Antibody Fv designs against a Serratia ANR family transcriptional regulator

Target sequence: MNLSPYMLNAIQAAKFEKAGQLDLAATFWRQASAVAVKLVNREWADRRADRCDKRRTLSTRYEAWRQKAAAEKEAKKMAEALGNHINKTTSGER

Starting Fv: VH: DVQLQESGPGLVKPSQSLSLTCTVTGYSITDAYSQNWIRQFPGNKLEWMGYIRLSGSTFYNPSLKSRISITRDTSKNQFFLQLNSVTTEDTATYYCAIVIQADDYWGQGTLVTVSA VL: DIVLTQSPTIMSVSPGEKVTLTCSASSSVFNSFMYWYQQKPGSSPKVWIYSTSNLASGVPARFSGSGSGTSYSLTISSMEAEDAASYFCLQRFSDQYTFGGGTKLELK

Backbone model:
Amino acid sequence: MNLSPYMLNAIQAAKFEKAGQLDLAATFWRQASAVAVKLVNREWADRRADRCDKRRTLSTRYEAWRQKAAAEKEAKKMAEALGNHINKTTSGER
Amino acid sequence: DVQLQESGPGLVKPSQSLSLTCTVTGYSITDAYSQNWIRQFPGNKLEWMGYIRLSGSTFYNPSLKSRISITRDTSKNQFFLQLNSVTTEDTATYYCAIVIQADDYWGQGTLVTVSA
Amino acid sequence: DIVLTQSPTIMSVSPGEKVTLTCSASSSVFNSFMYWYQQKPGSSPKVWIYSTSNLASGVPARFSGSGSGTSYSLTISSMEAEDAASYFCLQRFSDQYTFGGGTKLELK
Repeated sequence: MNLSPYMLNAIQAAKFEKAGQLDLAATFWRQASAVAVKLVNREWADRRADRCDKRRTLSTRYEAWRQKAAAEKEAKKMAEALGNHINKTTSGER
Repeated sequence: DVQLQESGPGLVKPSQSLSLTCTVTGYSITDAYSQNWIRQFPGNKLEWMGYIRLSGSTFYNPSLKSRISITRDTSKNQFFLQLNSVTTEDTATYYCAIVIQADDYWGQGTLVTVSA
Repeated sequence: DIVLTQSPTIMSVSPGEKVTLTCSASSSVFNSFMYWYQQKPGSSPKVWIYSTSNLASGVPARFSGSGSGTSYSLTISSMEAEDAASYFCLQRFSDQYTFGGGTKLELK
């Protein structure tokens, strides 16, 4: 079974997100949103992209080192949410 | 069927503002990935001017960023282009479009001439 | 700032011949963001191929897309009269969408 265009871009976005390349992650999340069949996935990916941009903006400030532990906790939560989304979406997106 | 139609003045004088409306039927623009404006110059070159995403965030071509505004009225299922301080180089056919899935849907285009 | 170059500006092809249209990028582009549009006179452009190799809805199977990095192509396995049109490549990376200059494909 071939992965949907949505899932191909979402998986690539997730790889960049885990690698800390948040600008590329946001770009691939927006591509996933742009090709999504289901509205809920379109909205989810668009919000995910915006959160990547927000995290990137925060990380460009001097305070990035002060917020490292909070960012790591958020990254873990986002990774868990991503895993749950992929599992659910794999059963629903064609 | 999804249909888009551009409307607005076909003639605008230099230094004035160009204002266009896109009216969408057959699909709610708040469900689309984006609402977009594209123009095609004499000689057929295409330029993606900018778009507004379903979240309401806007993105503009840097060459136009100080002059362009894209807004929408979701209750009327319409979105709008405003381009300020036009010159004759802004003469083009203007298209509105929405992006849904892998496809996009375009209006038929409207010619706007900038001339004294 | 990416520049997409399509040459030649006009290409004439006989019915039944294989057609290859090219699009060269000034720097590397991810496949996910490379698109092709078809435009016939009097009509608006239409997405023809998305993400390098996926055919848009209703596009005949004789069309295909390929490429990576800085070199992308659209191929028609056997030219038909209805394929005469202008074809534009587009890079939709980030928030800056850039069109190529287009190639007008004519039937000989």

The site on this Serratia regulator was mostly helical. Light-chain aromatic residues covered target Pro5, Phe16, Leu24, Thr27 and Phe28, beside hydrogen bonds to target Asn9 and Gln31. The heavy chain lay across target Ser33, Ala34 and Val37 and reached the charged Arg30, Arg42, Asp46 and Asp50.

All structures and binding effects here came from computation rather than experiment. A script chose the mutations, and each design was compared with the template, the best design up to that point. Numbering is sequential along each chain and follows no antibody scheme.

1. Light-chain p.Phe33Ala + p.Tyr50Phe had a strongly negative predicted effect. Phe33 in CDR-L1 had rested against target Thr27, Phe28 and Gln31, and framework Tyr50 against target Pro5. The variant could not be placed reliably. Losing the Phe33 ring seemed the likelier cause, but neither mutation was tested alone.

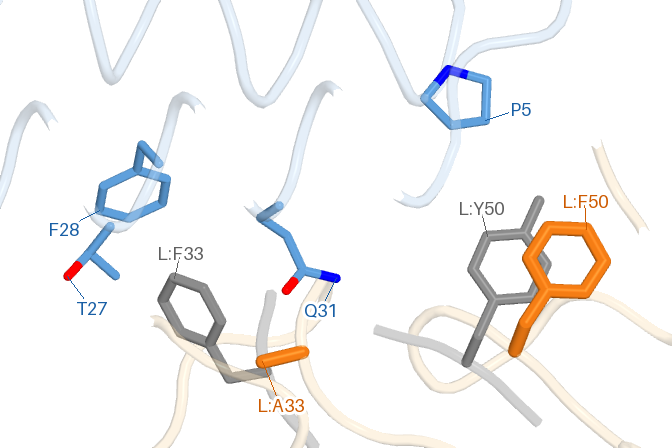
Light-chain p.Phe33Ala + p.Tyr50Phe, with old side chains gray, new ones orange, and target Pro5, Thr27, Phe28 and Gln31 blue. The close-ups each come from a single predicted structure, whose polar contacts are dashed; the text follows the consensus of the predictions, so the two can differ.

2. Light-chain p.Ser94Trp was expected to reduce affinity greatly. The CDR-L3 serine had only grazed target Thr27. No dependable complex emerged with the much larger tryptophan, so contacts could not explain the loss.

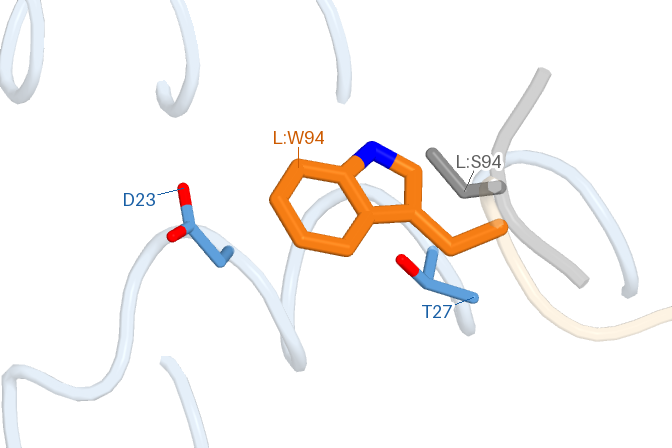
Light-chain p.Ser94Trp beside target Asp23 and Thr27.

3. For heavy-chain p.Gln101Gly, the predicted effect was positive, and this design became the template. In CDR-H3, glutamine had leaned on target Val37, whereas glycine lightly brushed target Ala34, Val35, Ala36 and Arg42. Heavy-chain Leu54 gained contact with target Asp46, while light-chain Ser32 lost its packing against target Phe28. Removing the side chain may have let CDR-H3 settle where the target helix turned into a loop.

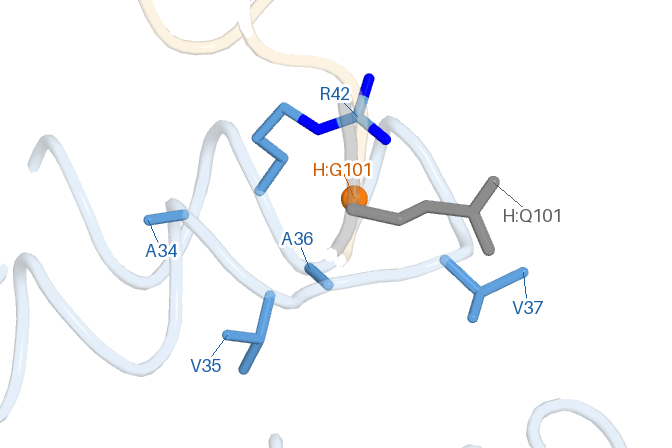
Heavy-chain p.Gln101Gly with target Ala34 to Val37 and Arg42.

4. Light-chain p.Tyr35Phe was expected to reduce affinity sharply. This CDR-L1 tyrosine had formed a hydrogen bond with target Gln31. Phenylalanine kept the ring but lacked the hydroxyl, and no convincing binding mode remained, suggesting that the bond helped anchor the light chain.

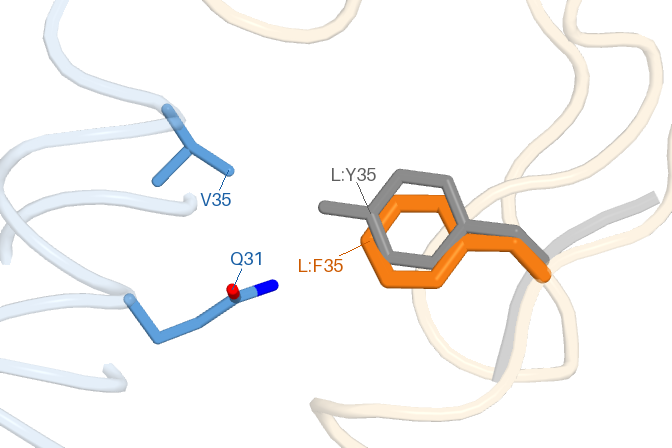
Light-chain p.Tyr35Phe near target Gln31 and Val35.

5. The predicted effect of heavy-chain p.Ser55Asp + p.Gly101Tyr was strongly negative. Ser55 in CDR-H2 had sat just within reach of target Asp46 and Asp50, and Gly101 close to target Ala34, Val35, Ala36 and Arg42. The variant's placement was uncertain. Repulsion between carboxylates or crowding by the tyrosine could each have been responsible.

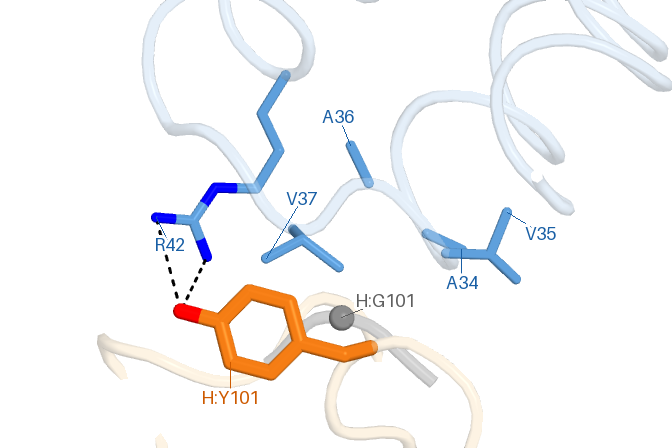
Heavy-chain p.Gly101Tyr with target Ala34 to Val37 and Arg42.

6. Heavy-chain p.Tyr33Pro had a negative predicted effect. The CDR-H1 tyrosine had covered target Arg30, Ser33, Ala34 and Arg42, and proline retained all but Arg30. The salt bridge from heavy-chain Arg53 to target Asp50 also disappeared, as did contact between light-chain Tyr50 and target Val35. Proline's shorter reach and constrained backbone may have loosened the surrounding fit.

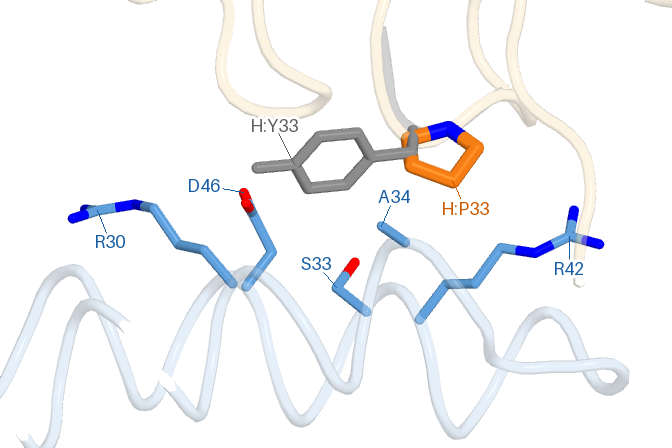
Heavy-chain p.Tyr33Pro among target Arg30, Ser33, Ala34, Arg42 and Asp46.

7. Light-chain p.Ser94Trp, now on the template carrying heavy-chain Gly101, was expected to enhance affinity and was carried forward. Where serine had scarcely reached target Thr27, tryptophan spread over target Asp23, Leu24 and Thr27, with a backbone hydrogen bond to the threonine. Neighbouring light-chain Asp95 gained a salt bridge to target Arg30. The broad indole probably buried surface that serine had left exposed. Only Gly101 distinguished this from design 2, so the benefit apparently depended on CDR-H3.

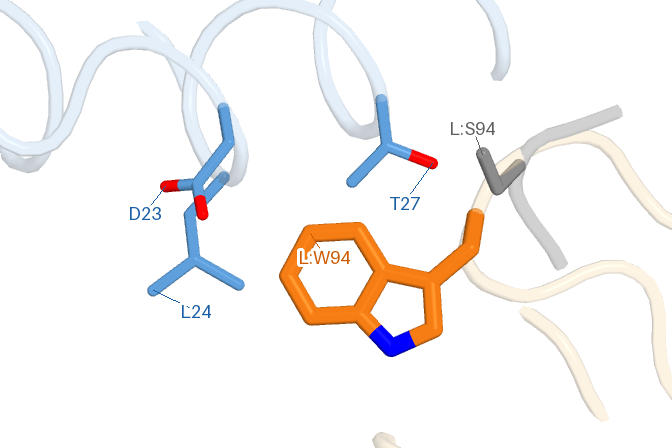
Light-chain p.Ser94Trp with target Asp23, Leu24 and Thr27.

8. With heavy-chain p.Gly101Thr, the predicted effect was strongly negative. In the template, the Gly101 backbone was hydrogen-bonded to the backbone of target Ala34. The variant yielded no trustworthy complex, possibly because a branched side chain obstructed such a close approach.

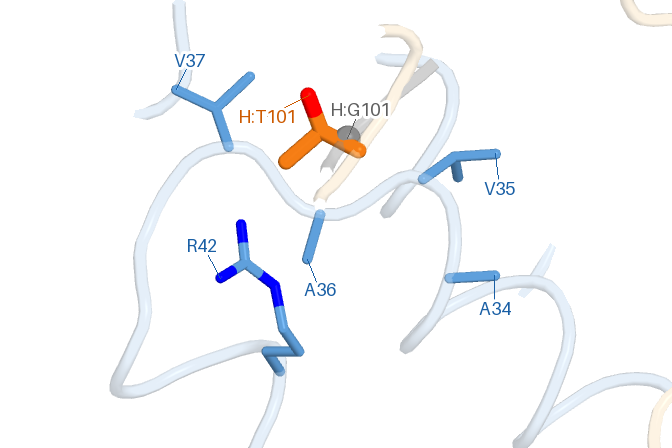
Heavy-chain p.Gly101Thr overlaid on the template pose, with target Ala34 to Val37 and Arg42.

9. Heavy-chain p.Ala102Tyr was expected to reduce affinity severely. This CDR-H3 alanine had made only glancing contact with target Ala34 and Val35, and the tyrosine variant had no well-defined position on the target. There may have been too little room for a ring.

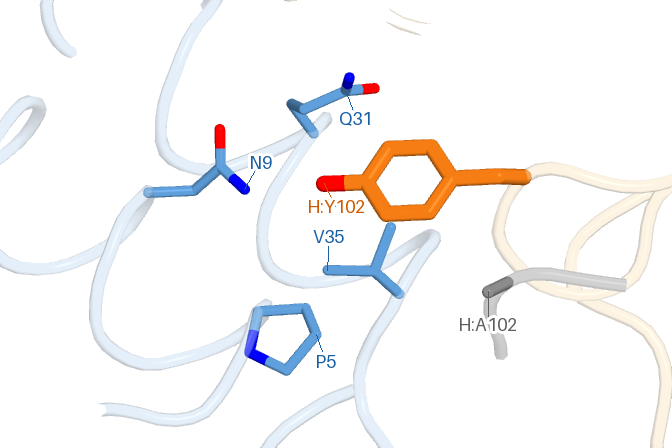
Heavy-chain p.Ala102Tyr near target Pro5, Asn9, Gln31 and Val35.

10. The predicted effect of light-chain p.Phe93Leu was negative. The CDR-L3 phenylalanine had lain against target Leu24 and Thr27, while leucine merely skimmed Thr27. Light-chain Trp94 picked up target Arg30 but lost its packing with target Asp23 and Leu24 and its backbone bond to Thr27. In this template, the Phe93 ring may have helped position its neighbour.

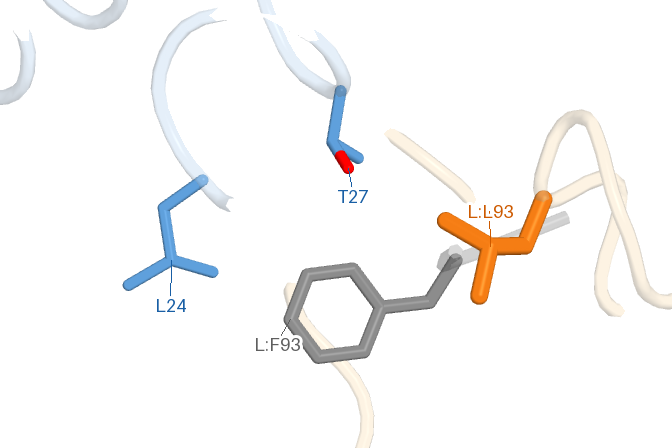
Light-chain p.Phe93Leu beside target Leu24 and Thr27.

11. Heavy-chain p.Tyr33Phe had a large negative predicted effect. Tyr33 had been pressed against target Ser33 and Ala34, and without its hydroxyl the complex could not be modelled with confidence. The template showed no hydrogen bond from that group to the target, so the contacts left the loss unexplained.

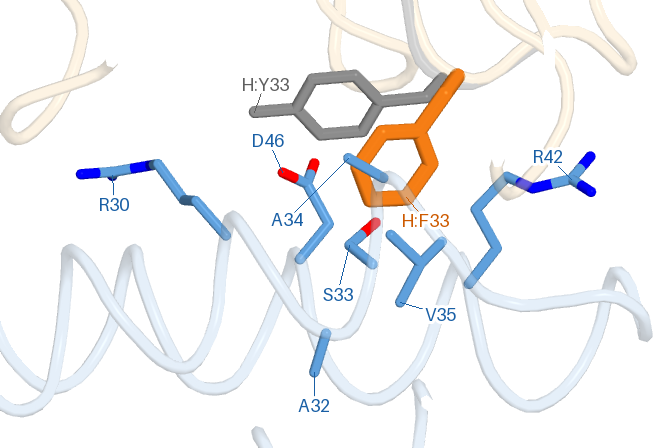
Heavy-chain p.Tyr33Phe overlaid on the template pose, with target Arg30, Ala32 to Val35, Arg42 and Asp46.

12. Light-chain p.Arg92Glu + p.Trp94Val was expected to reduce affinity greatly. In CDR-L3, Arg92 had hydrogen-bonded to target Gln31, and Trp94 had covered target Asp23, Leu24 and Thr27. No reliable arrangement was found. Reversing the charge, shrinking the aromatic side chain, or both might have caused the decline.

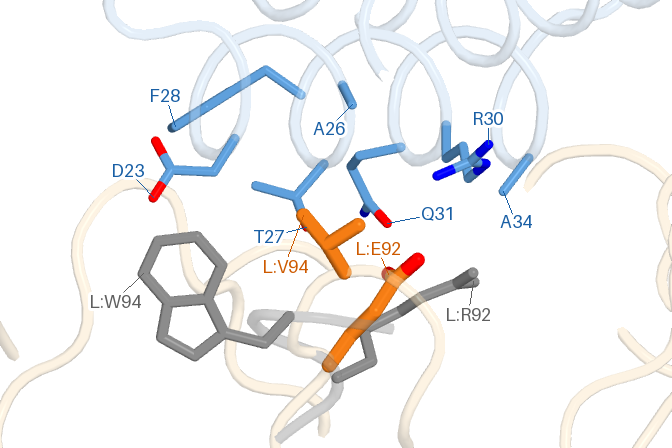
Light-chain p.Arg92Glu + p.Trp94Val overlaid on the template pose, with target residues including Asp23, Thr27, Arg30 and Gln31.

13. For heavy-chain p.Asp31Tyr, the predicted effect was strongly negative. Asp31 in CDR-H1 had touched target Leu39 and made a backbone hydrogen bond to target Arg42. The variant's binding mode was unresolved. A backbone bond need not require aspartate, so added bulk or the loss of negative charge near the arginine may have mattered.

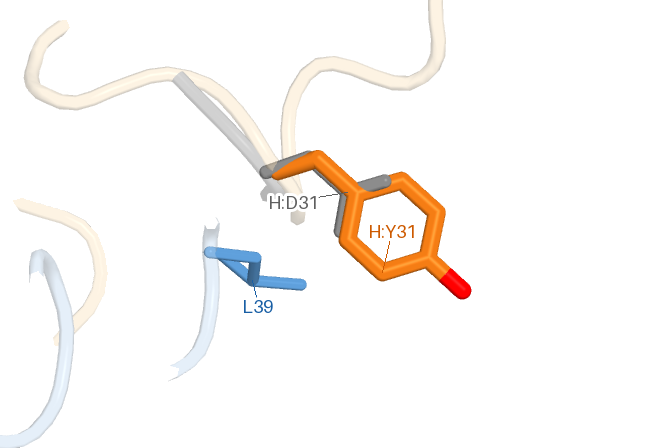
Heavy-chain p.Asp31Tyr overlaid on the template pose, with target Leu39.

14. Light-chain p.Trp94Tyr had an essentially neutral predicted effect, and the template kept tryptophan. Tyrosine preserved the packing against target Asp23, Leu24 and Thr27 and the backbone bond to Thr27, and added a hydrogen bond to Asp23. Either aromatic seemed able to cover this patch, with no evident net gain from the extra bond.

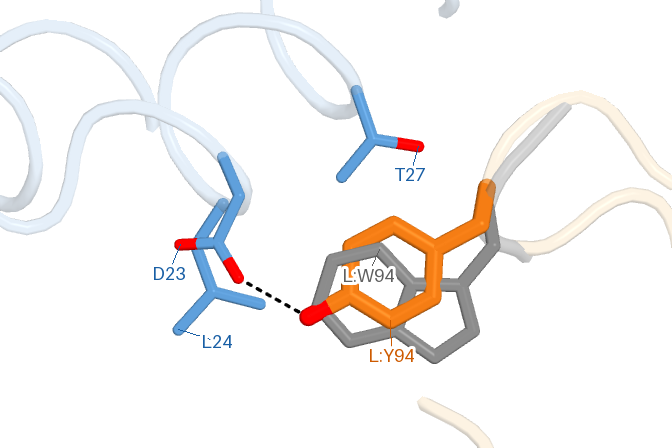
Light-chain p.Trp94Tyr with target Asp23, Leu24 and Thr27.

15. Light-chain p.Tyr35Phe, repeated on the current template, was again expected to reduce affinity sharply. As in design 4, removing the hydroxyl that bonded to target Gln31 left no credible complex. The mutations adopted since then had apparently not made that bond dispensable.

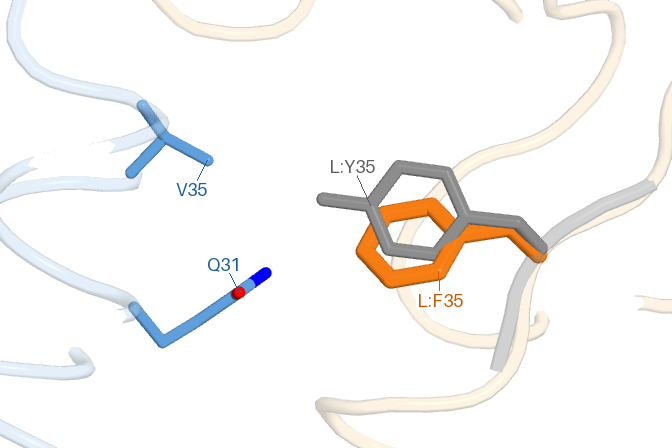
Light-chain p.Tyr35Phe overlaid on the template pose, with target Gln31 and Val35.

16. Light-chain p.Asn31Ser + p.Phe93Leu had a positive predicted effect, and both mutations were kept. Neither asparagine nor serine at CDR-L1 position 31 contacted the target consistently. Position 93 exchanged its packing against target Leu24 and Thr27 for a faint touch on target Gln31, and the Fv shifted. Backbone hydrogen bonds formed from heavy-chain Ala32 to target Arg42 and from light-chain Arg92 to target Gln31, and light-chain Phe30 gained contact with target Leu24. Heavy-chain Arg53 no longer sat near the like-charged target Arg30, although heavy-chain Tyr27 lost its bond to target Arg42 and heavy-chain Asp31 left target Leu39. Since Leu93 alone had been unfavourable in design 10, Ser31 made the difference in this pairing, perhaps by altering the shape of CDR-L1. It was never tested by itself.

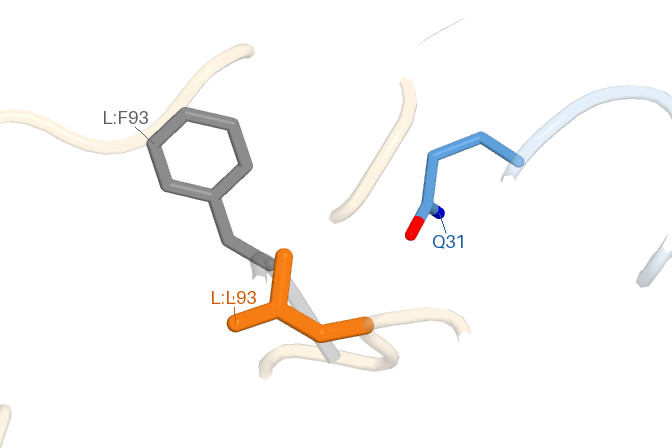
Light-chain p.Phe93Leu near target Gln31, with the previous binder overlaid on the new pose.

Design 16 was the best overall, carrying heavy-chain p.Gln101Gly and light-chain p.Asn31Ser + p.Phe93Leu + p.Ser94Trp. Together these were expected to enhance affinity greatly over the starting Fv, although confidence in the modelled interface was moderate.

Final Fv: VH: DVQLQESGPGLVKPSQSLSLTCTVTGYSITDAYSQNWIRQFPGNKLEWMGYIRLSGSTFYNPSLKSRISITRDTSKNQFFLQLNSVTTEDTATYYCAIVIGADDYWGQGTLVTVSA VL: DIVLTQSPTIMSVSPGEKVTLTCSASSSVFSSFMYWYQQKPGSSPKVWIYSTSNLASGVPARFSGSGSGTSYSLTISSMEAEDAASYFCLQRLWDQYTFGGGTKLELK

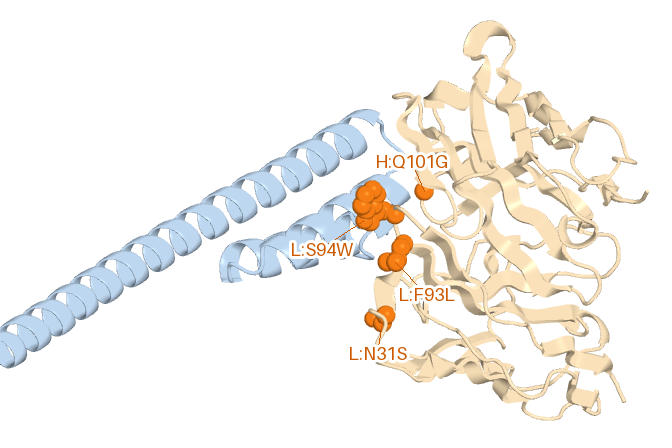
The whole final complex, with the target pale blue, the binder pale orange and side chains that differ from the start as orange spheres.

On the helix spanning target Leu24 to Gln31, the predictions favoured aromatic cover from light-chain Phe30, Phe33 and Trp94. Tryptophan helped only once heavy-chain Gly101 was present, and tyrosine served about equally where tested. Light-chain Ser32 and Arg92 supplied hydrogen bonds to target Asn9 and Gln31, respectively, and light-chain Tyr50 rested on target Pro5. Light-chain Leu93 was favoured only alongside Ser31.

In the heavy chain, the predictions favoured small CDR-H3 residues, Gly101 and Ala102, with Tyr33 over target Ser33, Ala34 and Arg42. Heavy-chain Asp31 and Ala32 held target Arg42 through backbone bonds, and the positive heavy-chain Arg53 paired with target Asp46. The predictions argued against larger side chains at heavy-chain positions 31, 101 and 102, and against replacing heavy-chain Tyr33 or light-chain Tyr35, even with phenylalanine.